# Reshaping a minibinder for a DUF4183 protein

Target, a DUF4183 domain-containing protein from Bacillales: MPIIHRYFYIVTADLDLTNGVTLPATLFWNDNADNITEFTLFSPNGYVNLYINAVMQEGGIYTITPAALTIVPYNATLYRGTPIIIESLGFMTN

Starting minibinder, 90 residues: DGEEYVGVAISKEIAKNASKEEIKEMKEKAKKIAEYIKENYGVEEAKLMPFPFEDGTVWLLAYFPFYAKSLEEAIKRAEKIFDEVLEKLN

A model of the two together, with the target as the first chain:
């Protein structure tokens, strides 16, 4: 059974993605509505999904580290209030 | 059976210039409404999070993961549930 950690952020001011954007992990809340300092990633035994405005994004438009989410250059603006959700999925042997 | 597990996120500004006490009340209401959604719509992992900004505005983030035949169906279901959430917050 997979282990799933979710992290939630709402864009506080319009973000122009033309040159990409990096969002520190400290902007996000976990499932308990607590701020976090780092994303928990399960590489190599896991993967990450990114959802922007209710839609899962293809994996090629972003990268993630424990410290930050980076969205590659894209011809769009993320408006204030846009939800961004990260799912970090891990598969542990027990 | 031909269904996928789909998470739908919806957000909306629900307050301007909210006080710390009003934000606390919104958080408590949101927790109760989320339990109602889990029990009455079967959305076990539903989340409702009032997200306060520094300028006093509050946005409600709703996350509804469930099984649906398509993304379009999932969005329509989530929007209907979200409308009820907004009614209950008022």
């Amino acid at each position: 059974m997979p282990i799933i950690h979710r992290y939630f952020y709402i864009v506080t001011a319009d973000l122009d993605l033309t040159n990409g954007v990096t969002l520190p992990a400290t902007l996000f809340w976990n499932d308990n509505a607590d701020n976090i300092t780092e994303f928990t990633l399960f590489s190599p035994n896991g993967y990450v999904n990114l959802y922007i405005n209710a839609v899962m994004q293809e994996g090629g438009i972003y990268t993630i580290t424990p410290a930050a989410l980076t969205i590659v250059p894209y011809n769009a603006t993320l408006y204030r209030g846009t939800p961004i959700i990260i799912e970090s999925l891990g598969f542990m042997t027990n | 059976d031909g269904e996928e597990y789909v998470g739908v996120a919806i957000s909306k500004e629900i307050a301007k210039n909210a006080s710390k006490e009003e934000i606390k009340e919104m958080k408590e209401k949101a927790k109760k409404i989320a339990e109602y959604i889990k029990e009455n719509y079967g959305v076990e992992e539903a989340k409702l999070m009032p997200f306060p900004f520094e300028d006093g505005t509050v946005w409600l983030l709703a996350y509804f993961p469930f099984y649906a035949k398509s993304l379009e169906e999932a969005i329509k279901r989530a929007e209907k549930i979200f409308d009820e959430v907004l009614e209950k917050l008022n």

The target site has a hydrophobic centre (Phe8, Ile10, Pro83 and Ile85, all on strands), with Arg6 and Glu87 alongside and Trp29, Asp31 and Arg80 on loops. The binder meets it mainly through three strands. Below, target residues are marked as such, and all others belong to the binder.

Every structure and outcome here is a model's prediction, not an experimental measurement. Each round makes replacements in the current lead, the best design so far.

## Round 1

Is predicted binding enhanced by Ser11Thr/Met49Leu/Phe51Val?

Result: No, it is essentially unaltered, and the starting design remains the lead.

On strand 1, Thr11 keeps serine's hydrogen bond to the backbone of target Gly81 and adds packing against target Ile10 and Pro83. On strand 2, Leu49 gains target Ala33, while the smaller Val51 gives up target Tyr9. Ala9 and Leu61 also lose some packing, so gains and losses may cancel.

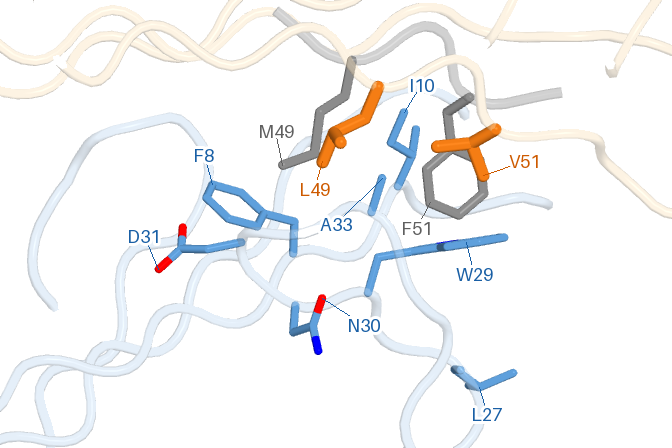
Met49Leu/Phe51Val near target Phe8, Ile10, Trp29 and Ala33, with old side chains gray, new ones orange and target residues blue. In every panel, a dashed line is a polar contact in that particular model; the text counts only contacts that most of the models share.

## Round 2

Which way does modelled affinity move with Ser11Arg/Phe51Met?

Result: Sharply downward. Both replacements are dropped.

Ser11 bonds to target Gly81 and Phe51 lies against target Tyr9, Ile10 and Trp29, but neither successor can be placed reliably. Arginine may be too long for serine's spot, though there are no dependable contacts to show this.

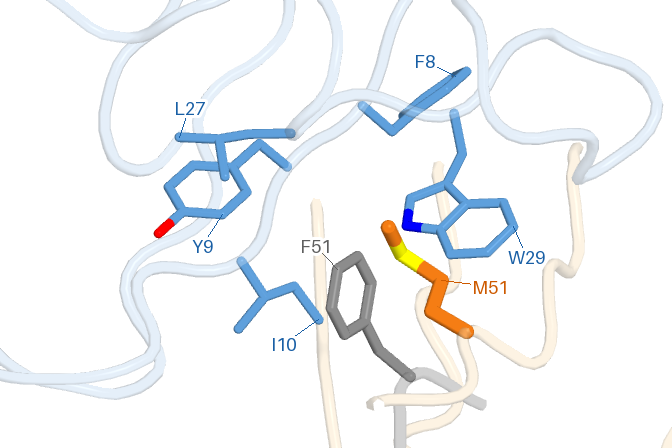
Phe51Met near target Tyr9, Ile10 and Trp29.

## Round 3

Plainly, does Gly7Leu/Met49Leu help or harm predicted binding?

Result: Neither, really. The current lead stands.

Leu7 reaches from strand 1 to target Tyr51, where glycine only grazes target Ala54. Leu49 covers target Phe8 as methionine does, and Ala9 loses target Ile85. The added hydrophobic bulk seems to bring no net benefit here.

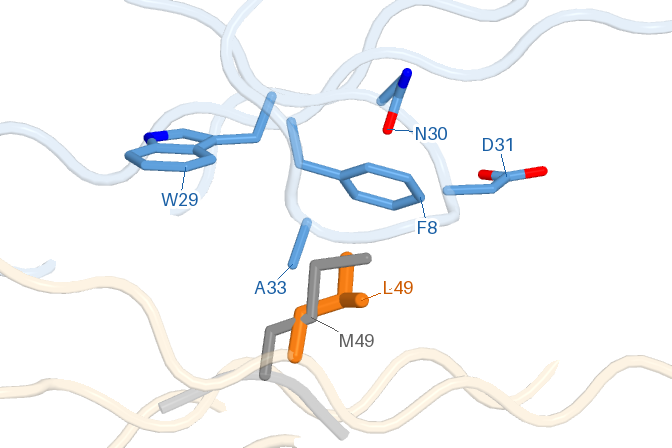
Met49Leu beside target Phe8, Asp31 and Ala33.

## Round 4

Does Ala9Phe improve complementarity at the interface?

Result: No, computed binding worsens, so alanine stays.

Ala9, on strand 1, fits against target Pro83 and Ile85, whereas the phenylalanine's position is uncertain. A space that suits a methyl group probably cannot take an aromatic ring, however hydrophobic the surroundings.

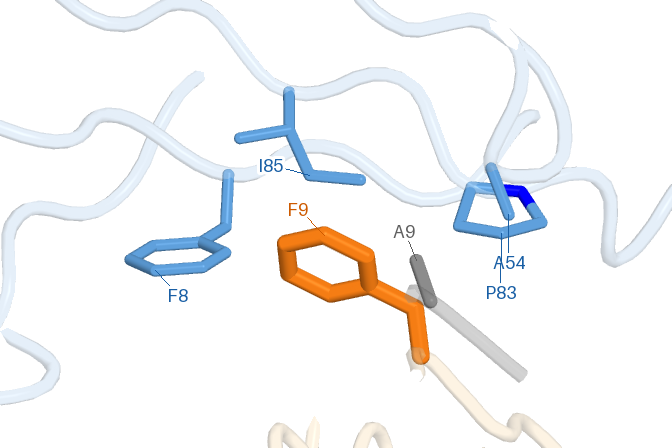
Ala9Phe with target Pro83 and Ile85.

## Round 5

What is the expected affinity change for Ser11Thr/Ile75Asp?

Result: An increase. This variant becomes the current lead.

Threonine's extra methyl group lets it touch target Ile10 and Pro83 while preserving the bond to target Gly81. Ala9 loses target Ile85, and Trp59 loses target Ile10. Position 75, on helix 2, has no lasting target contact before or after. Thr11 offers the visible explanation, but it also appears in the neutral round 1, and neither replacement is tested alone.

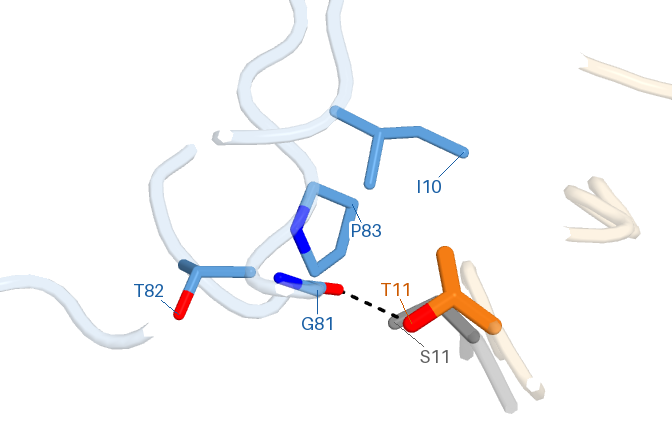
Ser11Thr beside target Ile10, Gly81 and Pro83.

## Round 6

For Ala9Asn/Lys27Arg/Tyr63Arg, what is the direction of any change in binding?

Result: Downward: predicted binding deteriorates, and the lead is unchanged.

Tyr63, on strand 3, rests against target Arg6, Phe8 and Ile85. Arginine keeps only the target Phe8 packing and brings a like charge near target Arg6. Polar Asn9 loses target Pro83. These costs may outweigh the gains on helix 1, where Arg27 meets target Trp29 and hydrogen-bonds to the backbone of target Ala33.

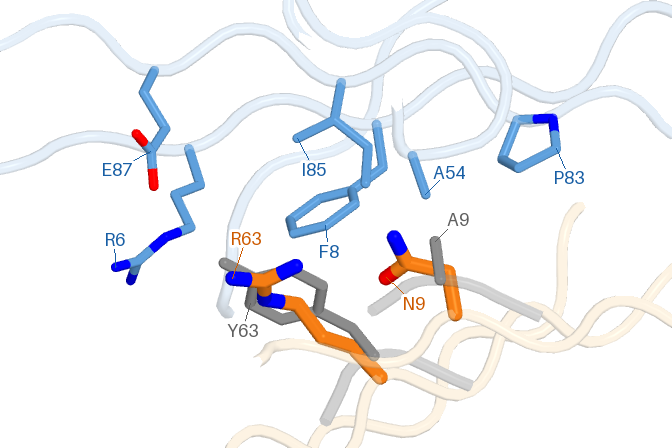
Tyr63Arg and Ala9Asn among target Arg6, Phe8, Pro83 and Ile85.

## Round 7

Is modelled binding enhanced by Lys27Ser/Pro50Leu/Leu60Gln?

Result: No, it is diminished. None of these is kept.

The original residues only brush the target, and their replacements add nothing. Elsewhere, Met49 loses target Asp31 and Trp59 loses target Arg80. The effect may be indirect, with changes at position 50 on strand 2 and position 60 on strand 3 unsettling the binder's sheet.

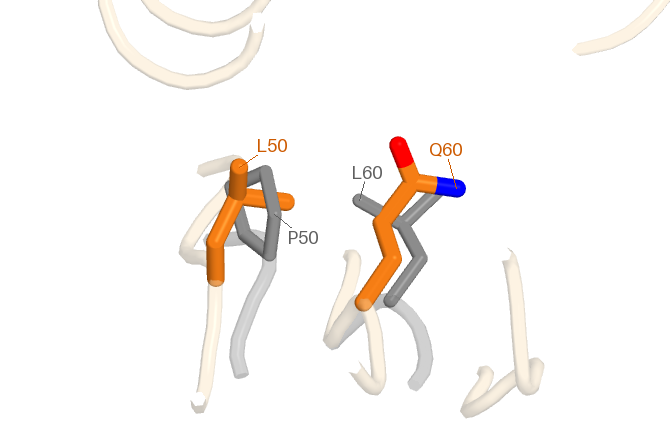
Leu60Gln and Pro50Leu, with no target residue near enough to draw.

## Round 8

Which way does predicted affinity move with Lys27Tyr/Pro52Asn/Trp59Tyr?

Result: Downward. The current lead holds.

Pro52, on strand 2, nestles against target Trp29, a contact that asparagine loses. Tyr27 finds no steady partner. On strand 3, Tyr59 keeps tryptophan's contacts with target Arg80 and Gly81 and adds target Ile10. Losing the proline's ring-to-ring packing is a plausible cause, though it is not isolated.

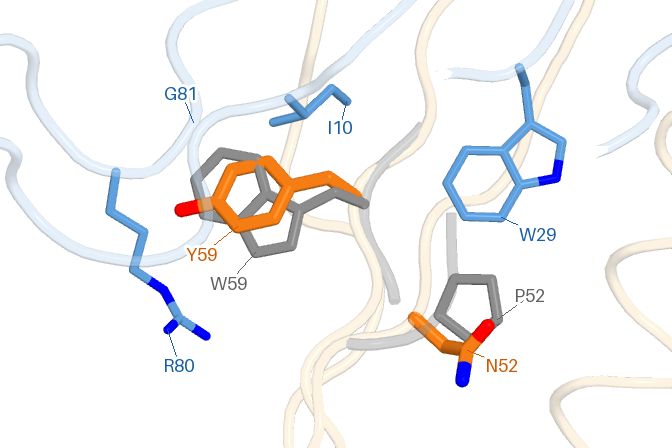
Trp59Tyr and Pro52Asn with target Ile10, Trp29, Arg80 and Gly81.

## Round 9

Does Lys47Ile/Met49Leu help or harm computed binding?

Result: Neither to speak of, so the pair is set aside.

Ile47, on strand 2, keeps lysine's contact with target Asp31 and adds target Phe8. Leu49 trades target Asp31 for target Ala33. Meanwhile Phe51 loses target Phe8, and Thr57 and Trp59 let go of target Arg80, perhaps offsetting the new packing.

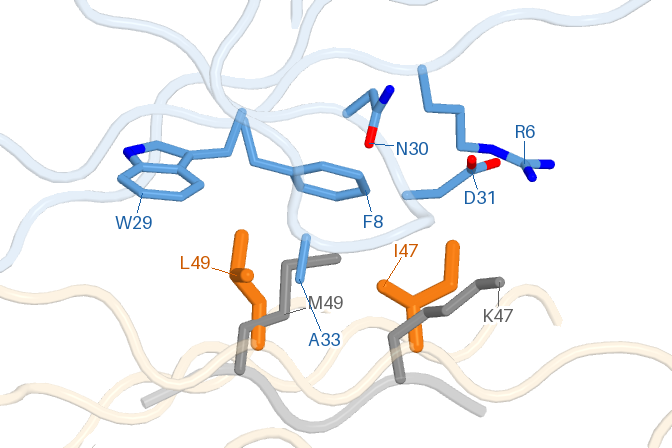
Lys47Ile/Met49Leu near target Arg6, Phe8, Asp31 and Ala33.

## Round 10

Does Phe53Ala/Tyr63Ser improve the fit with the target?

Result: No, predicted binding worsens. Both aromatic residues stay.

Phe53, on strand 2, spans target Ile10, Thr12 and Arg80, while alanine scarcely reaches target Thr12. Ser63 loses all of tyrosine's packing. A new salt bridge from Glu13 to target Arg80 apparently cannot make up for removing both rings.

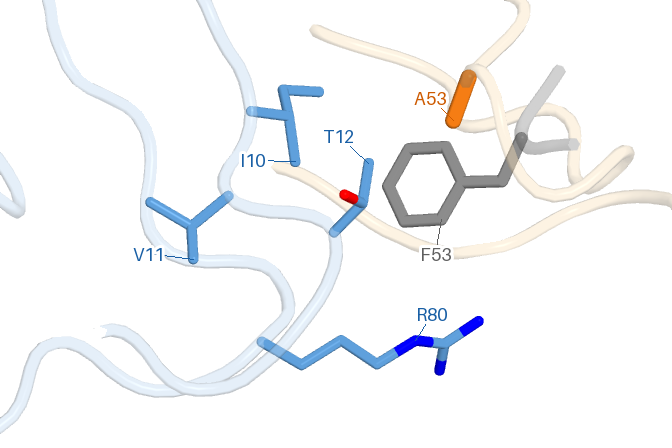
Phe53Ala beside target Ile10, Thr12 and Arg80.

## Round 11

What affinity change is expected for Gly7Leu/Met49Leu/Pro65Arg?

Result: An increase. All three pass into the current lead.

Gly7 and Pro65 have no steady hold on the target. Now Leu7 lies against target Tyr51 and Ala54, and Arg65, on strand 3, forms a salt bridge with target Glu87. Leu49 again swaps target Asp31 for target Ala33. The leucines together are neutral in round 3, which points to Arg65, although that comparison uses an earlier lead.

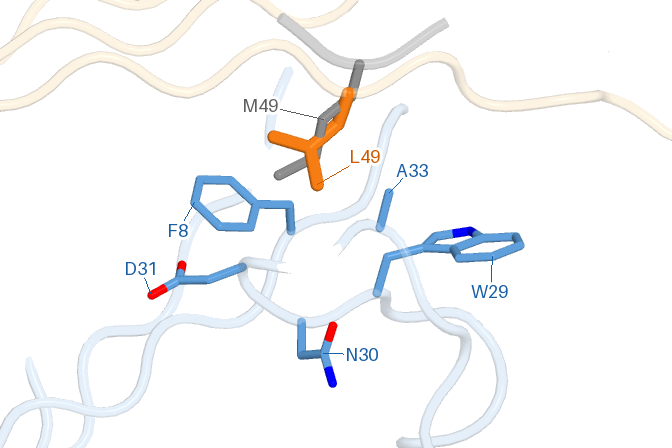
Met49Leu with target Phe8, Asp31 and Ala33.

## Round 12

For Arg65Phe, in which direction does binding change, if at all?

Result: Downward: modelled binding weakens, and arginine is retained.

Phenylalanine leans on target Arg6 but cannot pair with the negative charge of target Glu87. Glu45 also loses its salt bridge to target Arg6, and Tyr63 its packing with target Ile85. This single replacement suggests that charge pairing matters more than bulk here.

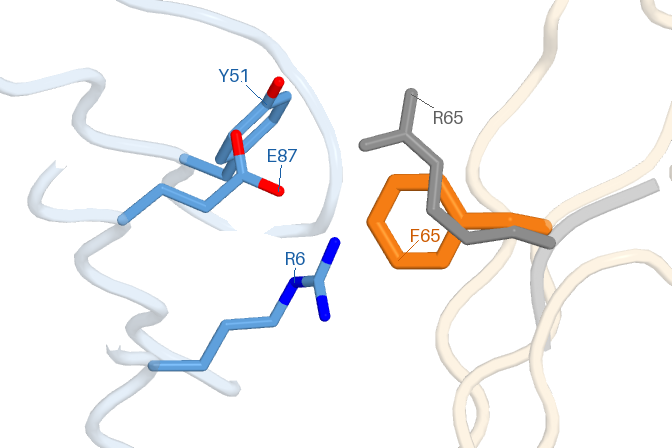
Arg65Phe among target Arg6, Tyr51 and Glu87.

## Round 13

Is predicted binding enhanced by Glu45Asp/Phe51Val?

Result: Yes, it is enhanced, and the variant takes over as the lead.

On strand 2, the shorter Asp45 preserves the salt bridge to target Arg6. Val51 holds target Ile10 and Trp29 but gives up target Phe8 and Tyr9. Lys47 now touches target Phe8 and sits near the like charge of target Arg6. These contacts do not readily explain the gain, and Val51 is also part of the neutral round 1.

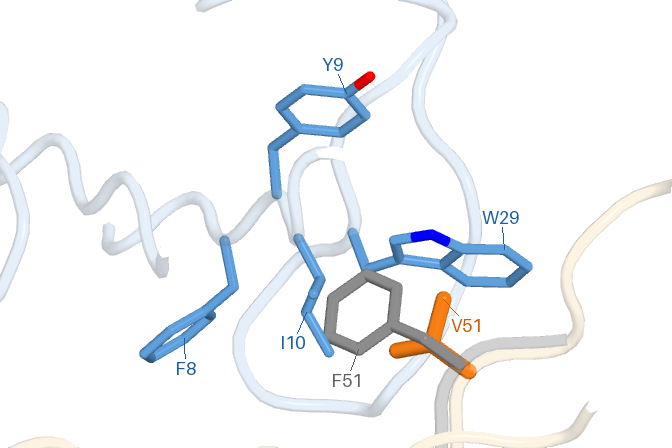
Phe51Val near target Phe8, Tyr9, Ile10 and Trp29.

## Round 14

Where does computed affinity move with Leu49Phe/Asp55Gln?

Result: Nowhere much; it stays put, as does the lead.

The larger Phe49 adds target Trp29, but Pro52 loses that same partner. In a binder loop, neutral Gln55 forfeits the salt bridge to target Arg80. Glu54 takes up that pairing, while Thr57 and Trp59 lose touch with the arginine. The contacts seem mostly to be redistributed.

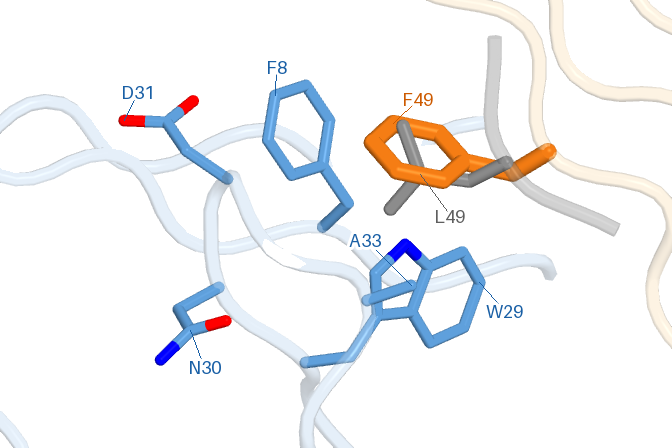
Leu49Phe beside target Phe8, Trp29 and Ala33.

## Round 15

Does Leu49Ala/Tyr63Phe help or harm predicted binding?

Result: It harms it greatly. Neither replacement is carried forward.

Alanine is too short to reach target Phe8 and Ala33, and Pro52 loses target Trp29. Phe63 keeps the ring's packing but lacks the hydroxyl for hydrogen bonds to target Arg6 and Glu87. The lost packing, the lost bonds or both could account for the fall.

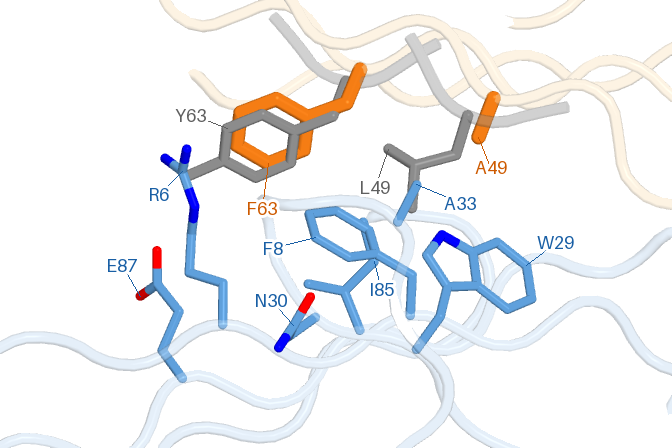
Leu49Ala/Tyr63Phe with target Arg6, Phe8, Ala33 and Glu87.

## Round 16

Does Lys47Ile improve complementarity at the interface?

Result: Yes, modelled binding improves. Ile47 joins the current lead.

Isoleucine keeps lysine's contacts with target Phe8 and Asp31, and offers target Arg6 an uncharged packing surface in place of a positive charge. Relief of repulsion is the likely reason. It would also fit the neutral round 9, whose lead shows no such close approach of charges.

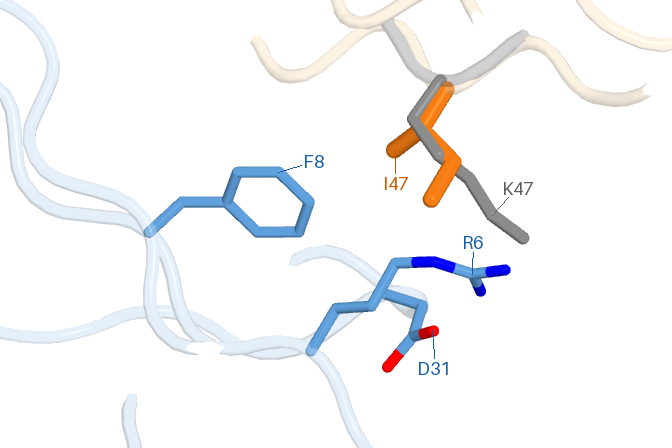
Lys47Ile among target Arg6, Phe8 and Asp31.

## Round 17

What is the expected affinity change for Leu7Asn/Leu61Tyr?

Result: A large decrease. The current lead is kept.

Polar Asn7 all but loses target Tyr51 and Ala54. On strand 3, Tyr61 retains leucine's packing, adds target Tyr9 and Ile85, and bonds to the backbone of target Ile84. Yet Tyr63 loses its hydrogen bonds to target Arg6 and Glu87, and Arg65 its bond to target Tyr51. The bigger ring may displace its neighbours, though its effect cannot be separated from that of Asn7.

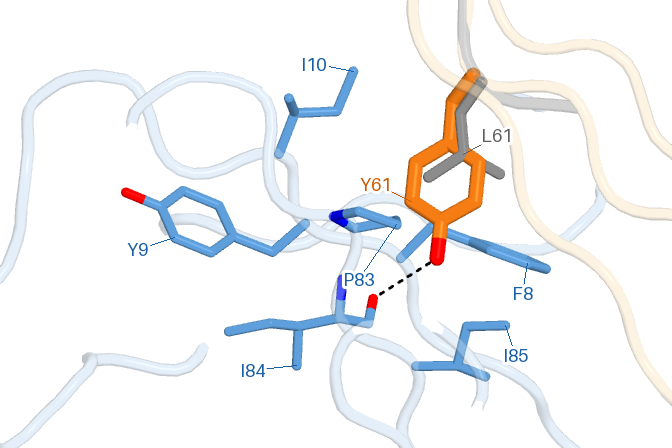
Leu61Tyr near target Phe8, Tyr9, Ile84 and Ile85.

## The final design

The best design overall, from round 16: DGEEYVLVAITKEIAKNASKEEIKEMKEKAKKIAEYIKENYGVEDAILLPVPFEDGTVWLLAYFRFYAKSLEEADKRAEKIFDEVLEKLN

It carries Gly7Leu/Ser11Thr/Glu45Asp/Lys47Ile/Met49Leu/Phe51Val/Pro65Arg/Ile75Asp. Its interface is modelled with confidence, and its predicted binding is far better than that of the starting design.

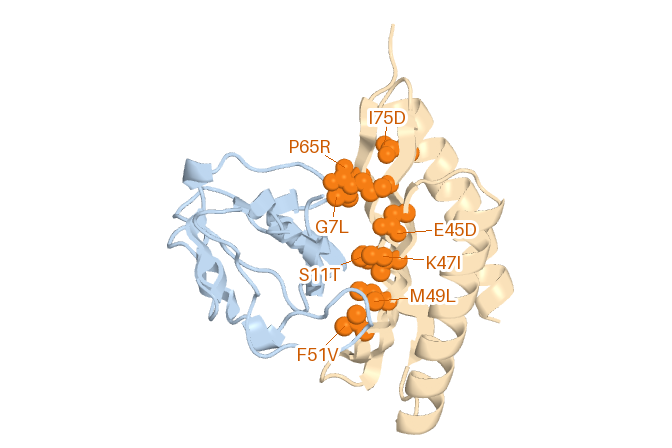
The whole final complex, with the target pale blue, the binder pale orange and side chains that differ from the start as orange spheres.

## What this target wants from a binder

The predictions favor a sheet of well-sized, mostly hydrophobic side chains. Ile47, Leu49 and Leu61 surround target Phe8, while Val51, Phe53 and Trp59 cover target Ile10. Pro52 meets target Trp29, and Leu7 meets target Tyr51. Near target Pro83, they favor small residues: alanine at position 9, and threonine at position 11 with its bond to the target backbone.

Around this centre, they favor matched polar partners: Asp45 for target Arg6, Arg65 for target Glu87, and Tyr63 hydrogen-bonding to both. Asp55 and Thr57 engage target Arg80, though a neighbouring acidic residue may be able to stand in.

They disfavor positive charge beside target Arg6 and phenylalanine at position 9 or 65. Combined replacements also caution against cutting back the side chains at positions 49, 53 and 63, removing Pro52 or enlarging Leu61. An added contact appears worthwhile mainly when the important contacts around it survive.